# Side-chain replacements in a minibinder against 8-oxo-dGTP diphosphatase

The target was 8-oxo-dGTP diphosphatase from Gammaproteobacteria.

Target sequence: MIRLQVVAGILQKRTGEVLITERVDDGPFHGLWEFPGGKIRTDESIGDALARELFEEIGILPTATEHFIHLQHDYPDRQVEIDFFIVERWKNEPAGLEGQQMSWIDIAALDASMLLPANKPVIKALRQRYAGGAAGTNSYNPQQSGEINQP

Starting binder sequence: PAEAERESEFLRQNREIIEIILQAVIEILKSVKNPENRRRLKSLMRRLYRYTRSDNEARRKRFLEILKDALEEFRKILREEAAQ

Predicted complex (target, then binder):
């Protein structure tokens, strides 16, 4: 059984929306959405892998991240372990550099049917984390100024 | 100590120069449709990115090399665009 170590970033705006990207390859997950990320390379730190994958896929340079949740998902041909990081601040405006569509979406609007199987449990975890702070534009911690994450 | 400070600033400036080129590559990549030129731009983007994440020793040794690589790739892209 092949074991894959994957890292993914949950970019979150000051207003609370998170970024998902659409798979555009011809694989079995075509048309489903995911949090951007990818495989951790041999001899690569998880932080370096996160930064590299986010840069290559959406062109951003993360500057403040926090580990959020570790999930394991078994596919018929492989076992995938994914570490999700909340990305609180970054440089550059996200762009679909692989040709993928991007969507900023409210956590409350996330639907399990939209996401890759390994990403689906993140919805519940995000809702639990932000349940008390999801109302309006209050001051729970999104220090994402236009200067940091808007050109 | 002043010499060490000047060298440190010089290496920081070199990284900043490559970061500027990297931003330009990203902007060009948003509009280029030719698959071969997109492939060249993505490859260049990855090499420039690796340079910016390198330590001071690597950056000192490779600044001129990475700059030459960037210019050569850009020349190839321009020639391909001109041939269209």
């Amino acid at each position: 059984m092949i074991r894959l170590q994957v890292v993914a970033g949950i970019l979150q705006k000051r207003t609370g929306e998170v970024l998902i990207t659409e798979r555009v390859d011809d694989g079995p997950f075509h048309g489903l959405w995911e949090f951007p990320g990818g495989k951790i390379r041999t001899d690569e730190s998880i932080g370096d892998a996160l930064a590299r994958e986010l840069f290559e896929e959406i062109g951003i340079l993360p500057t403040a991240t926090e580990h959020f949740i570790h999930l394991q998902h078994d596919y018929p041909d492989r076992q995938v372990e994914i570490d999700f990081f909340i990305v609180e601040r970054w440089k550059n405006e996200p762009a679909g550099l692989e040709g993928q569509q991007m969507s900023w979406i409210d956590i409350a609007a996330l639907d399990a049917s939209m996401l890759l199987p390994a990403n689906k449990p993140v919805i519940k975890a995000l809702r639990q984390r932000y349940a008390g702070g999801a109302a309006g534009t209050n001051s729970y911690n999104p220090q994402q100024s236009g200067e940091i994450n808007q050109p | 100590p002043a010499e060490a400070e000047r060298e440190s600033e010089f290496l920081r400036q070199n990284r900043e120069i490559i970061e500027i080129i990297l931003q330009a590559v990203i902007e060009i990549l948003k509009s280029v449709k030719n698959p071969e030129n997109r492939r060249r731009l993505k490859s260049l983007m990855r090499r420039l990115y690796r340079y910016t994440r390198s330590d001071n020793e690597a950056r000192r040794k490779r600044f001129l090399e990475i700059l030459k690589d960037a210019l050569e790739e850009f020349r190839k892209i321009l020639r391909e665009e001109a041939a269209q």

All structures and binding outcomes described here were computed, and none was measured in an assay.

## 1. Leu29→Lys + Tyr49→Phe

In the starting binder, the first incumbent, Leu29 (helix 1) rested on target Leu97. Binder Tyr49 (helix 2) lay against target Arg52, Phe55 and Leu61 and hydrogen-bonded to the Arg52 backbone. The variant was predicted to associate less readily than the incumbent. No reliable bound arrangement emerged. A charged lysine beside a nonpolar target residue may have been costly, but the replacements were not separated.

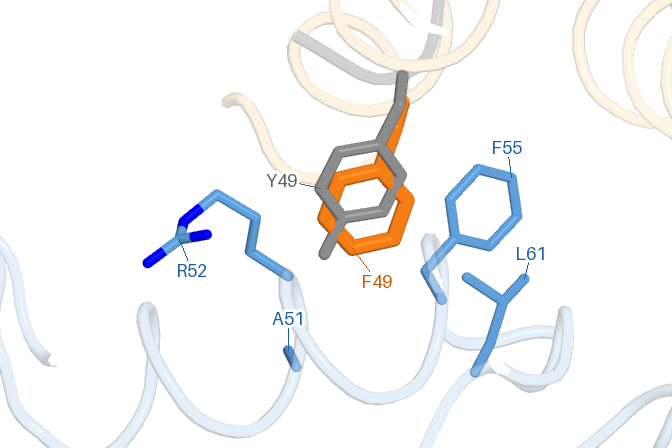
Tyr49→Phe near target Ala51, Arg52, Phe55 and Leu61, with the old side chain in gray, the new one in orange and target residues in blue. In every panel, a dashed line is a polar contact in that particular model; the text counts only contacts that most of the models share.

## 2. Leu22→Met + Gln23→Tyr

On binder helix 1, Leu22 touched target Phe55, and Gln23 hydrogen-bonded to target Asn92. With these replacements, the predicted grip tightened greatly, and the variant became the incumbent. Met22 reached target Leu61 as well as Phe55, Tyr23 lay against target Leu61 and Asn92, and binder Ile26 gained contact with target Gly59 and Leu97. Broader nonpolar packing probably outweighed the lost hydrogen bond.

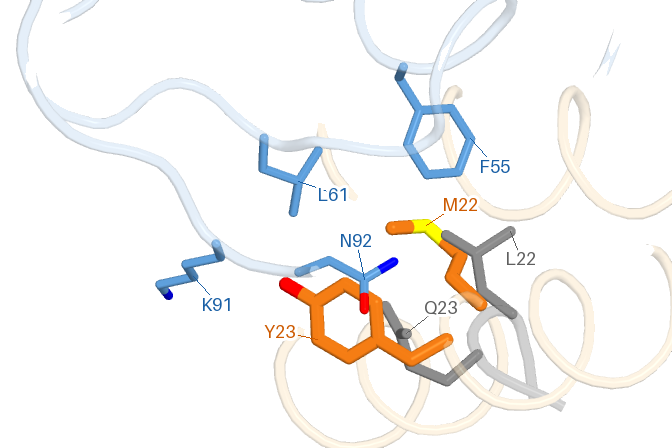
Leu22→Met + Gln23→Tyr with target Phe55, Leu61, Lys91 and Asn92.

## 3. Tyr23→Ile + Ile26→Ala

Binder Tyr23 covered target Leu61 and Asn92, while Ile26, a turn further along, met target Phe55, Gly59 and Leu97. The variant was flagged as probably a looser binder than the incumbent. Ile23 kept the same partners, but Ala26 only grazed the surface. Binder Met22 and Tyr49 both lost target Leu61, and the Tyr49 hydrogen bond moved to the backbone of target Asp48. The smaller side chains likely left the nonpolar patch underfilled.

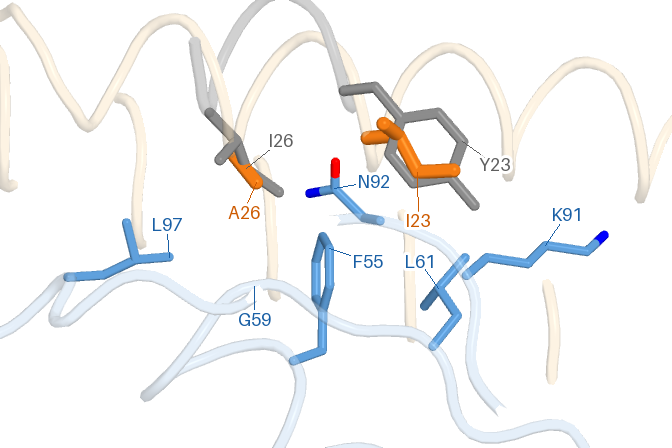
Tyr23→Ile + Ile26→Ala with target Phe55, Gly59, Leu61, Asn92 and Leu97.

## 4. Glu19→Asp + Tyr23→Phe

Glu19, on binder helix 1, scarcely reached target Lys91, and binder Tyr23 sat on target Leu61 and Asn92. Benchmarked against the incumbent, the variant ranked higher for predicted binding and replaced it. Asp19 formed a salt bridge with target Lys91, which Phe23 also added to its packing partners. Either gain may have offset the packing lost between binder Met22, Leu29 and Arg46 and target Leu61, Leu97 and Glu56, respectively.

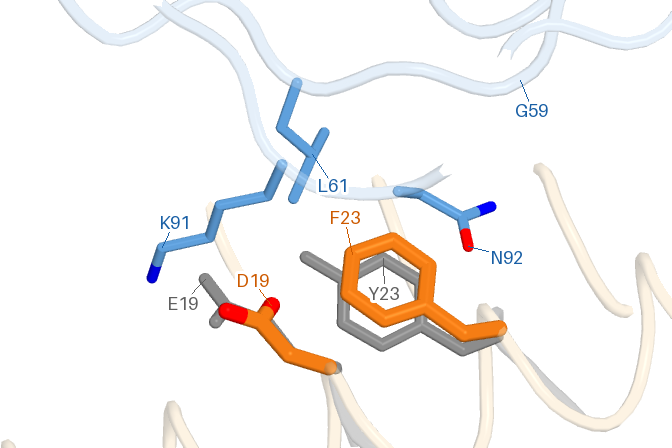
Glu19→Asp + Tyr23→Phe with target Gly59, Leu61, Lys91 and Asn92.

## 5. Glu27→Gln + Glu72→Ala

Neither Glu27 (binder helix 1) nor Glu72 (helix 3) contacted the target consistently. Predicted binding deteriorated sharply. Gln27 merely brushed target Asn92, and Ala72 stayed clear of the target. Each replacement removed a negative charge, but the contacts did not explain the loss.

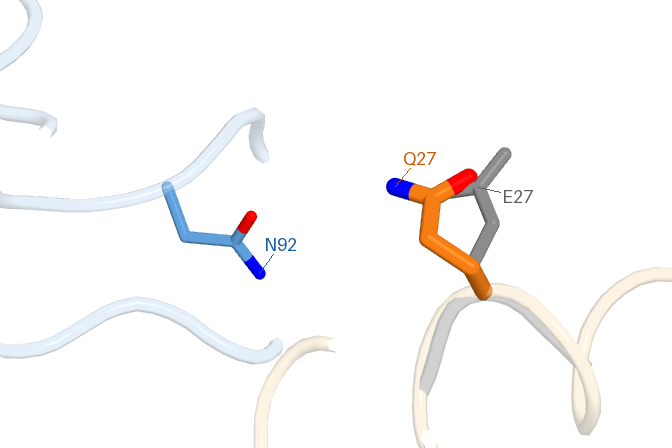
Glu27→Gln beside target Asn92.

## 6. Ile17→Thr + Tyr49→Phe

Ile17, on binder helix 1, had no regular target partner. Binder Tyr49 lay on target Arg52, Phe55 and Leu61 and hydrogen-bonded to the Arg52 backbone. For this pair, computed binding was lower. Phe49 gave up the hydrogen bond but kept the packing and added target Ala51, while binder Met45 lost target Leu97. Thr17 made no lasting contact, although threonine, a poorer helix former, might have acted through the binder's fold.

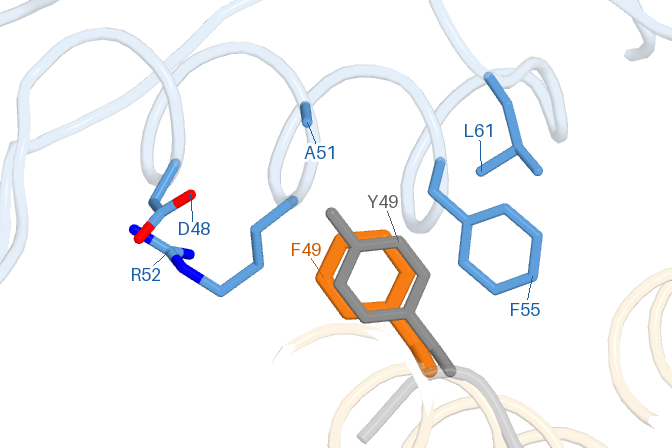
Tyr49→Phe with target Asp48, Ala51, Arg52, Phe55 and Leu61.

## 7. Leu29→Met + Arg53→Glu

Binder Leu29 now only skimmed target Leu97, and Arg53, on helix 2, formed a salt bridge with target Asp48. The variant was expected to associate far less readily than the incumbent. Met29 settled against target Leu97, but Glu53 found no partner. The charge reversal was the likelier cause, since it removed the salt bridge and brought like charges together.

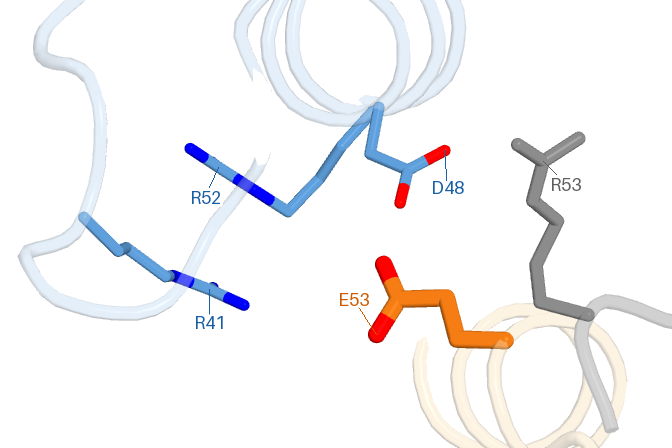
Arg53→Glu with target Arg41, Asp48 and Arg52.

## 8. Ile26→Leu + Tyr49→Trp

Binder Ile26 and Tyr49 shared target Phe55, with Ile26 also meeting target Gly59 and Leu97, and Tyr49 target Arg52 and Leu61. The replacements loosened the modelled grip considerably. Leu26 kept the same partners and Trp49 added target Ala51, but the hydrogen bond to the Arg52 backbone was gone and binder Met45 lost target Leu97. Different branching or a bulkier ring may have spoiled the fit despite largely similar contacts.

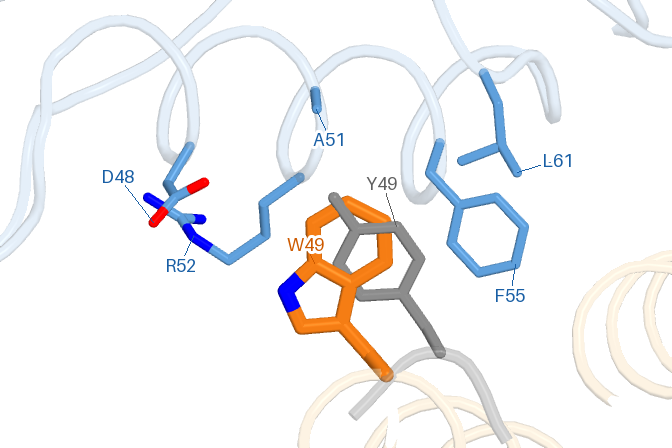
Tyr49→Trp with target Asp48, Ala51, Arg52, Phe55 and Leu61.

## 9. Arg46→Ser + Arg79→Ala

Arg46, on binder helix 2, formed a salt bridge with target Glu56, whereas Arg79, on helix 3, had no steady target contact. The prediction marked this variant as probably weaker than the incumbent. Neither new residue engaged the target, and binder Met45 lost target Leu97. Serine is short and uncharged, so the missing salt bridge offered the simplest explanation.

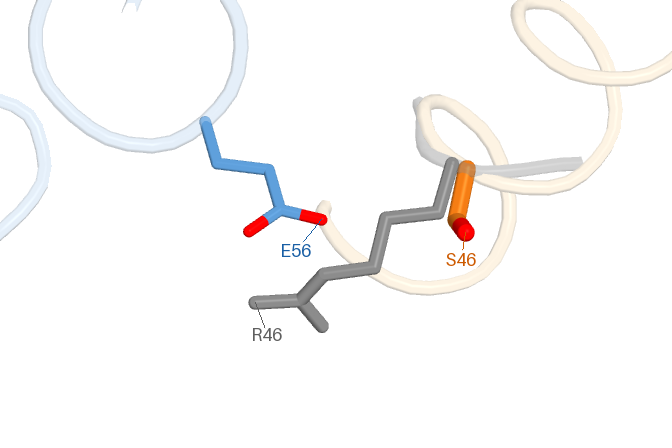
Arg46→Ser opposite target Glu56.

## 10. Lys30→Glu + Tyr49→Arg

Lys30, on binder helix 1, lightly touched target Ala95, and binder Tyr49 covered target Arg52, Phe55 and Leu61. Compared with the incumbent, the variant ranked far lower for predicted binding. It could not be placed on the target with confidence. Arg49 would have brought a positive charge beside target Arg52 and onto a nonpolar patch, though the reversal at binder position 30 may also have contributed.

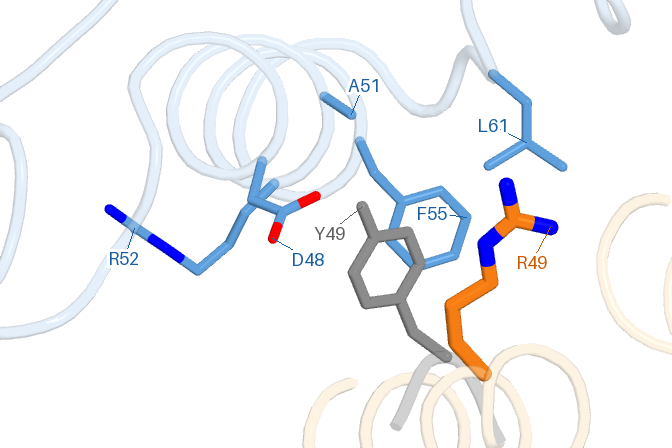
Tyr49→Arg, laid onto the earlier design's pose, with target Asp48, Ala51, Arg52, Phe55 and Leu61.

## 11. Arg15→His + Met45→Ile

Arg15, on binder helix 1, had no consistent target partner, while Met45, on helix 2, spanned target Phe55 and Leu97. Computed binding deteriorated. His15 likewise made no regular contact, and Ile45 kept target Phe55 but lost Leu97. The shorter, branched isoleucine probably lacked methionine's reach.

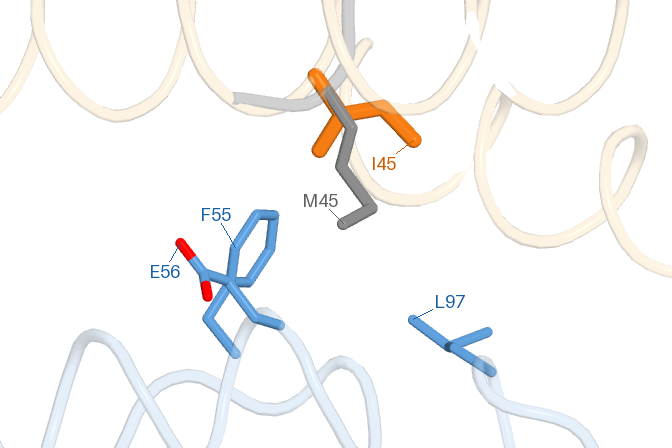
Met45→Ile with target Phe55, Glu56 and Leu97.

## 12. Ile26→Gly + Tyr49→Val

Binder Ile26 lay on target Phe55, Gly59 and Leu97, and binder Tyr49 on target Arg52, Phe55 and Leu61. With both replaced, predicted binding was much lower. The variant had no dependable bound position. Both replacements stripped nonpolar bulk from around target Phe55, and glycine may also have destabilized binder helix 1.

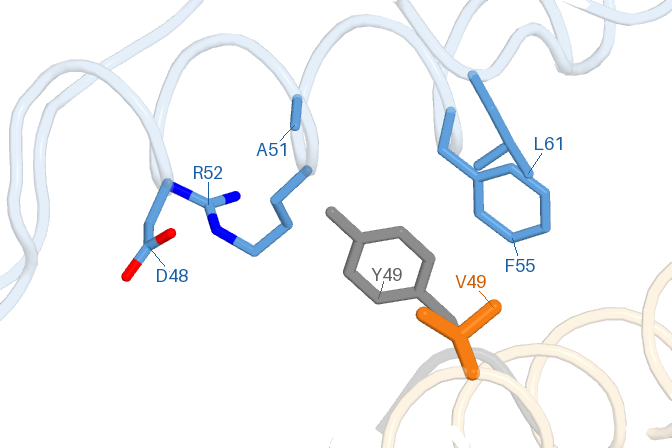
Tyr49→Val, superimposed on the earlier design's pose, with target Asp48, Ala51, Arg52, Phe55 and Leu61.

## 13. Asp19→Thr + Phe23→Gln

Binder Asp19 paired with target Lys91, and binder Phe23 rested on target Leu61, Lys91 and Asn92. The variant was predicted to associate much less readily than the incumbent. Its placement on the target was uncertain. The starting binder had docked with Gln23, so the loss probably reflected removing the ring and the neighboring negative charge together.

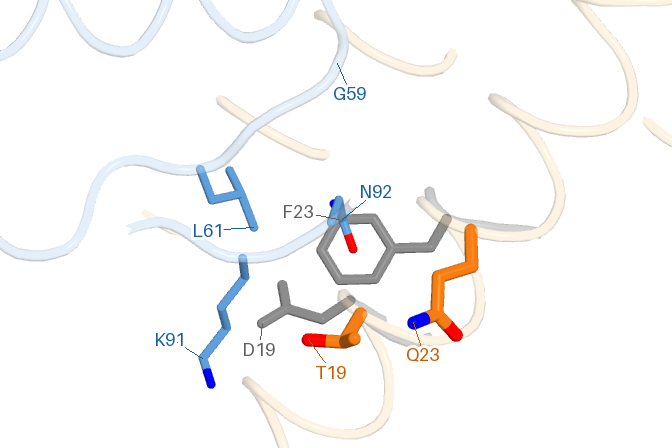
Asp19→Thr + Phe23→Gln with target Gly59, Leu61, Lys91 and Asn92.

## 14. Arg46→His + Tyr49→Val

Binder Arg46 held a salt bridge to target Glu56, and Tyr49, a turn away, engaged target Arg52, Phe55 and Leu61. The predicted grip loosened markedly. His46 instead hydrogen-bonded to target Arg41 and leaned on Arg52, while Val49 reached only target Ala51 and Phe55. Binder Met22, Met45 and Arg53 gained target Leu61, Glu56 and Gly47, respectively, but binder Lys42 and Met45 lost target Leu97. The rearranged contacts apparently could not make up for the ring and the salt bridge.

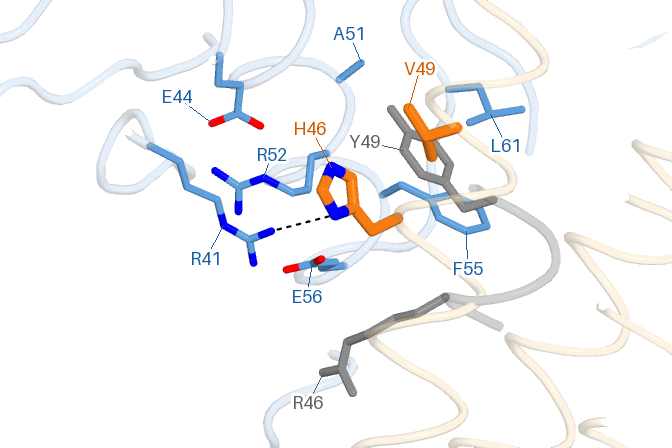
Arg46→His + Tyr49→Val with target Arg41, Ala51, Arg52, Phe55, Glu56 and Leu61.

## 15. Val32→Ala + Tyr49→Phe

Val32, in a binder loop, had no steady target contact. Binder Tyr49 lay on target Arg52, Phe55 and Leu61, hydrogen-bonded to the Arg52 backbone. The variant emerged as probably tighter than the incumbent and succeeded it. Phe49 again traded the hydrogen bond for contact with target Ala51, and Ala32 remained off the interface. Binder Arg46 regained packing on target Glu56, while binder Lys42 lost a hydrogen bond to the backbone of target Leu97.

Variant 6 had introduced Phe49 into the same incumbent with the opposite result, so the accompanying replacements evidently mattered. The hydroxyl appeared dispensable, but its removal could not be credited with the gain.

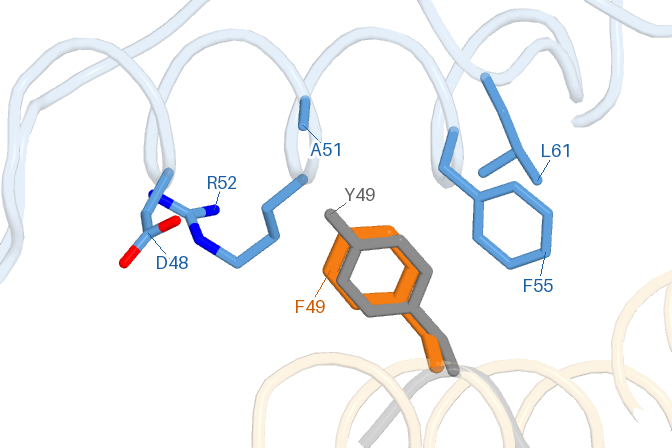
Tyr49→Phe among target Asp48, Ala51, Arg52, Phe55 and Leu61.

## 16. Glu27→Gln + Glu81→Tyr

Binder Glu27 and Glu81, the latter on helix 3, both lacked regular target partners. Set against the incumbent, the variant ranked far lower for computed binding. Gln27 again just grazed target Asn92, and Tyr81 did not engage the target. The similar loss in variant 5 cast suspicion on the shared Glu27→Gln, although the contacts suggested no mechanism.

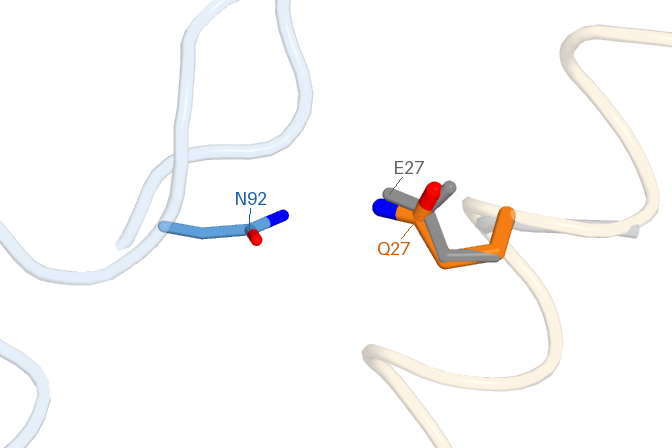
Glu27→Gln near target Asn92.

## 17. Ile26→Ala + Met45→Arg

Binder Ile26 and Met45 both bore on target Phe55 and Leu97, and Ile26 also met target Gly59. Predicted binding deteriorated steeply. Ala26 hardly touched the target, while Arg45 gave up target Leu97, lay on Phe55 and Glu56, and hydrogen-bonded to the Glu56 backbone. Binder Phe23 gained target Phe55 and binder Arg53 packed against target Asp48, but binder Phe49 lost target Phe55 and Leu61, and binder Arg46 its packing on target Glu56. A cavity and a new charge probably disrupted the nonpolar center together.

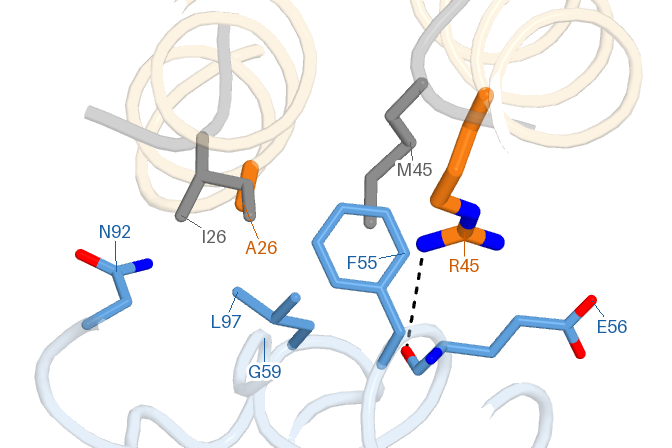
Ile26→Ala + Met45→Arg with target Phe55, Glu56, Gly59, Asn92 and Leu97.

## Final design and preferences of the target

Variant 15 was the best design overall, with a confidently modelled interface and far better predicted binding than the starting binder, from which it differed by Glu19→Asp + Leu22→Met + Gln23→Phe + Val32→Ala + Tyr49→Phe.

Final binder sequence: PAEAERESEFLRQNREIIDIIMFAVIEILKSAKNPENRRRLKSLMRRLFRYTRSDNEARRKRFLEILKDALEEFRKILREEAAQ

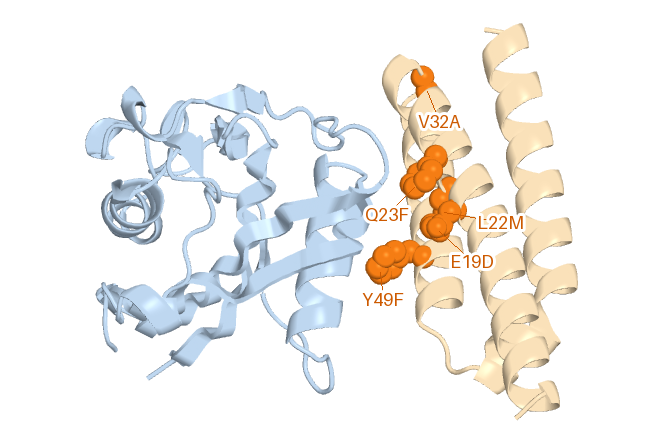
The final complex, with the target in pale blue, the binder in pale orange and side chains differing from the start as orange spheres.

The predictions favored close nonpolar packing around target Phe55, Leu61 and Leu97. On the binder, this meant methionine at 22, isoleucine at 26, the long, flexible methionine at 45, and phenylalanine or tyrosine at 23 and 49. Around this center, they favored complementary charges, with binder Asp19 facing target Lys91, binder Arg46 facing target Glu56, and binder Arg53 facing target Asp48. Binder Lys30 rested on target Ala95.

Because replacements came in pairs, the warnings for single positions remained inferences. The predictions disfavored variants that shrank binder residues 26 or 49, put tryptophan at 49, placed positive charge at 29, 45 or 49, or broke the salt bridges. They also favored keeping binder Glu27, despite its lack of a steady target contact.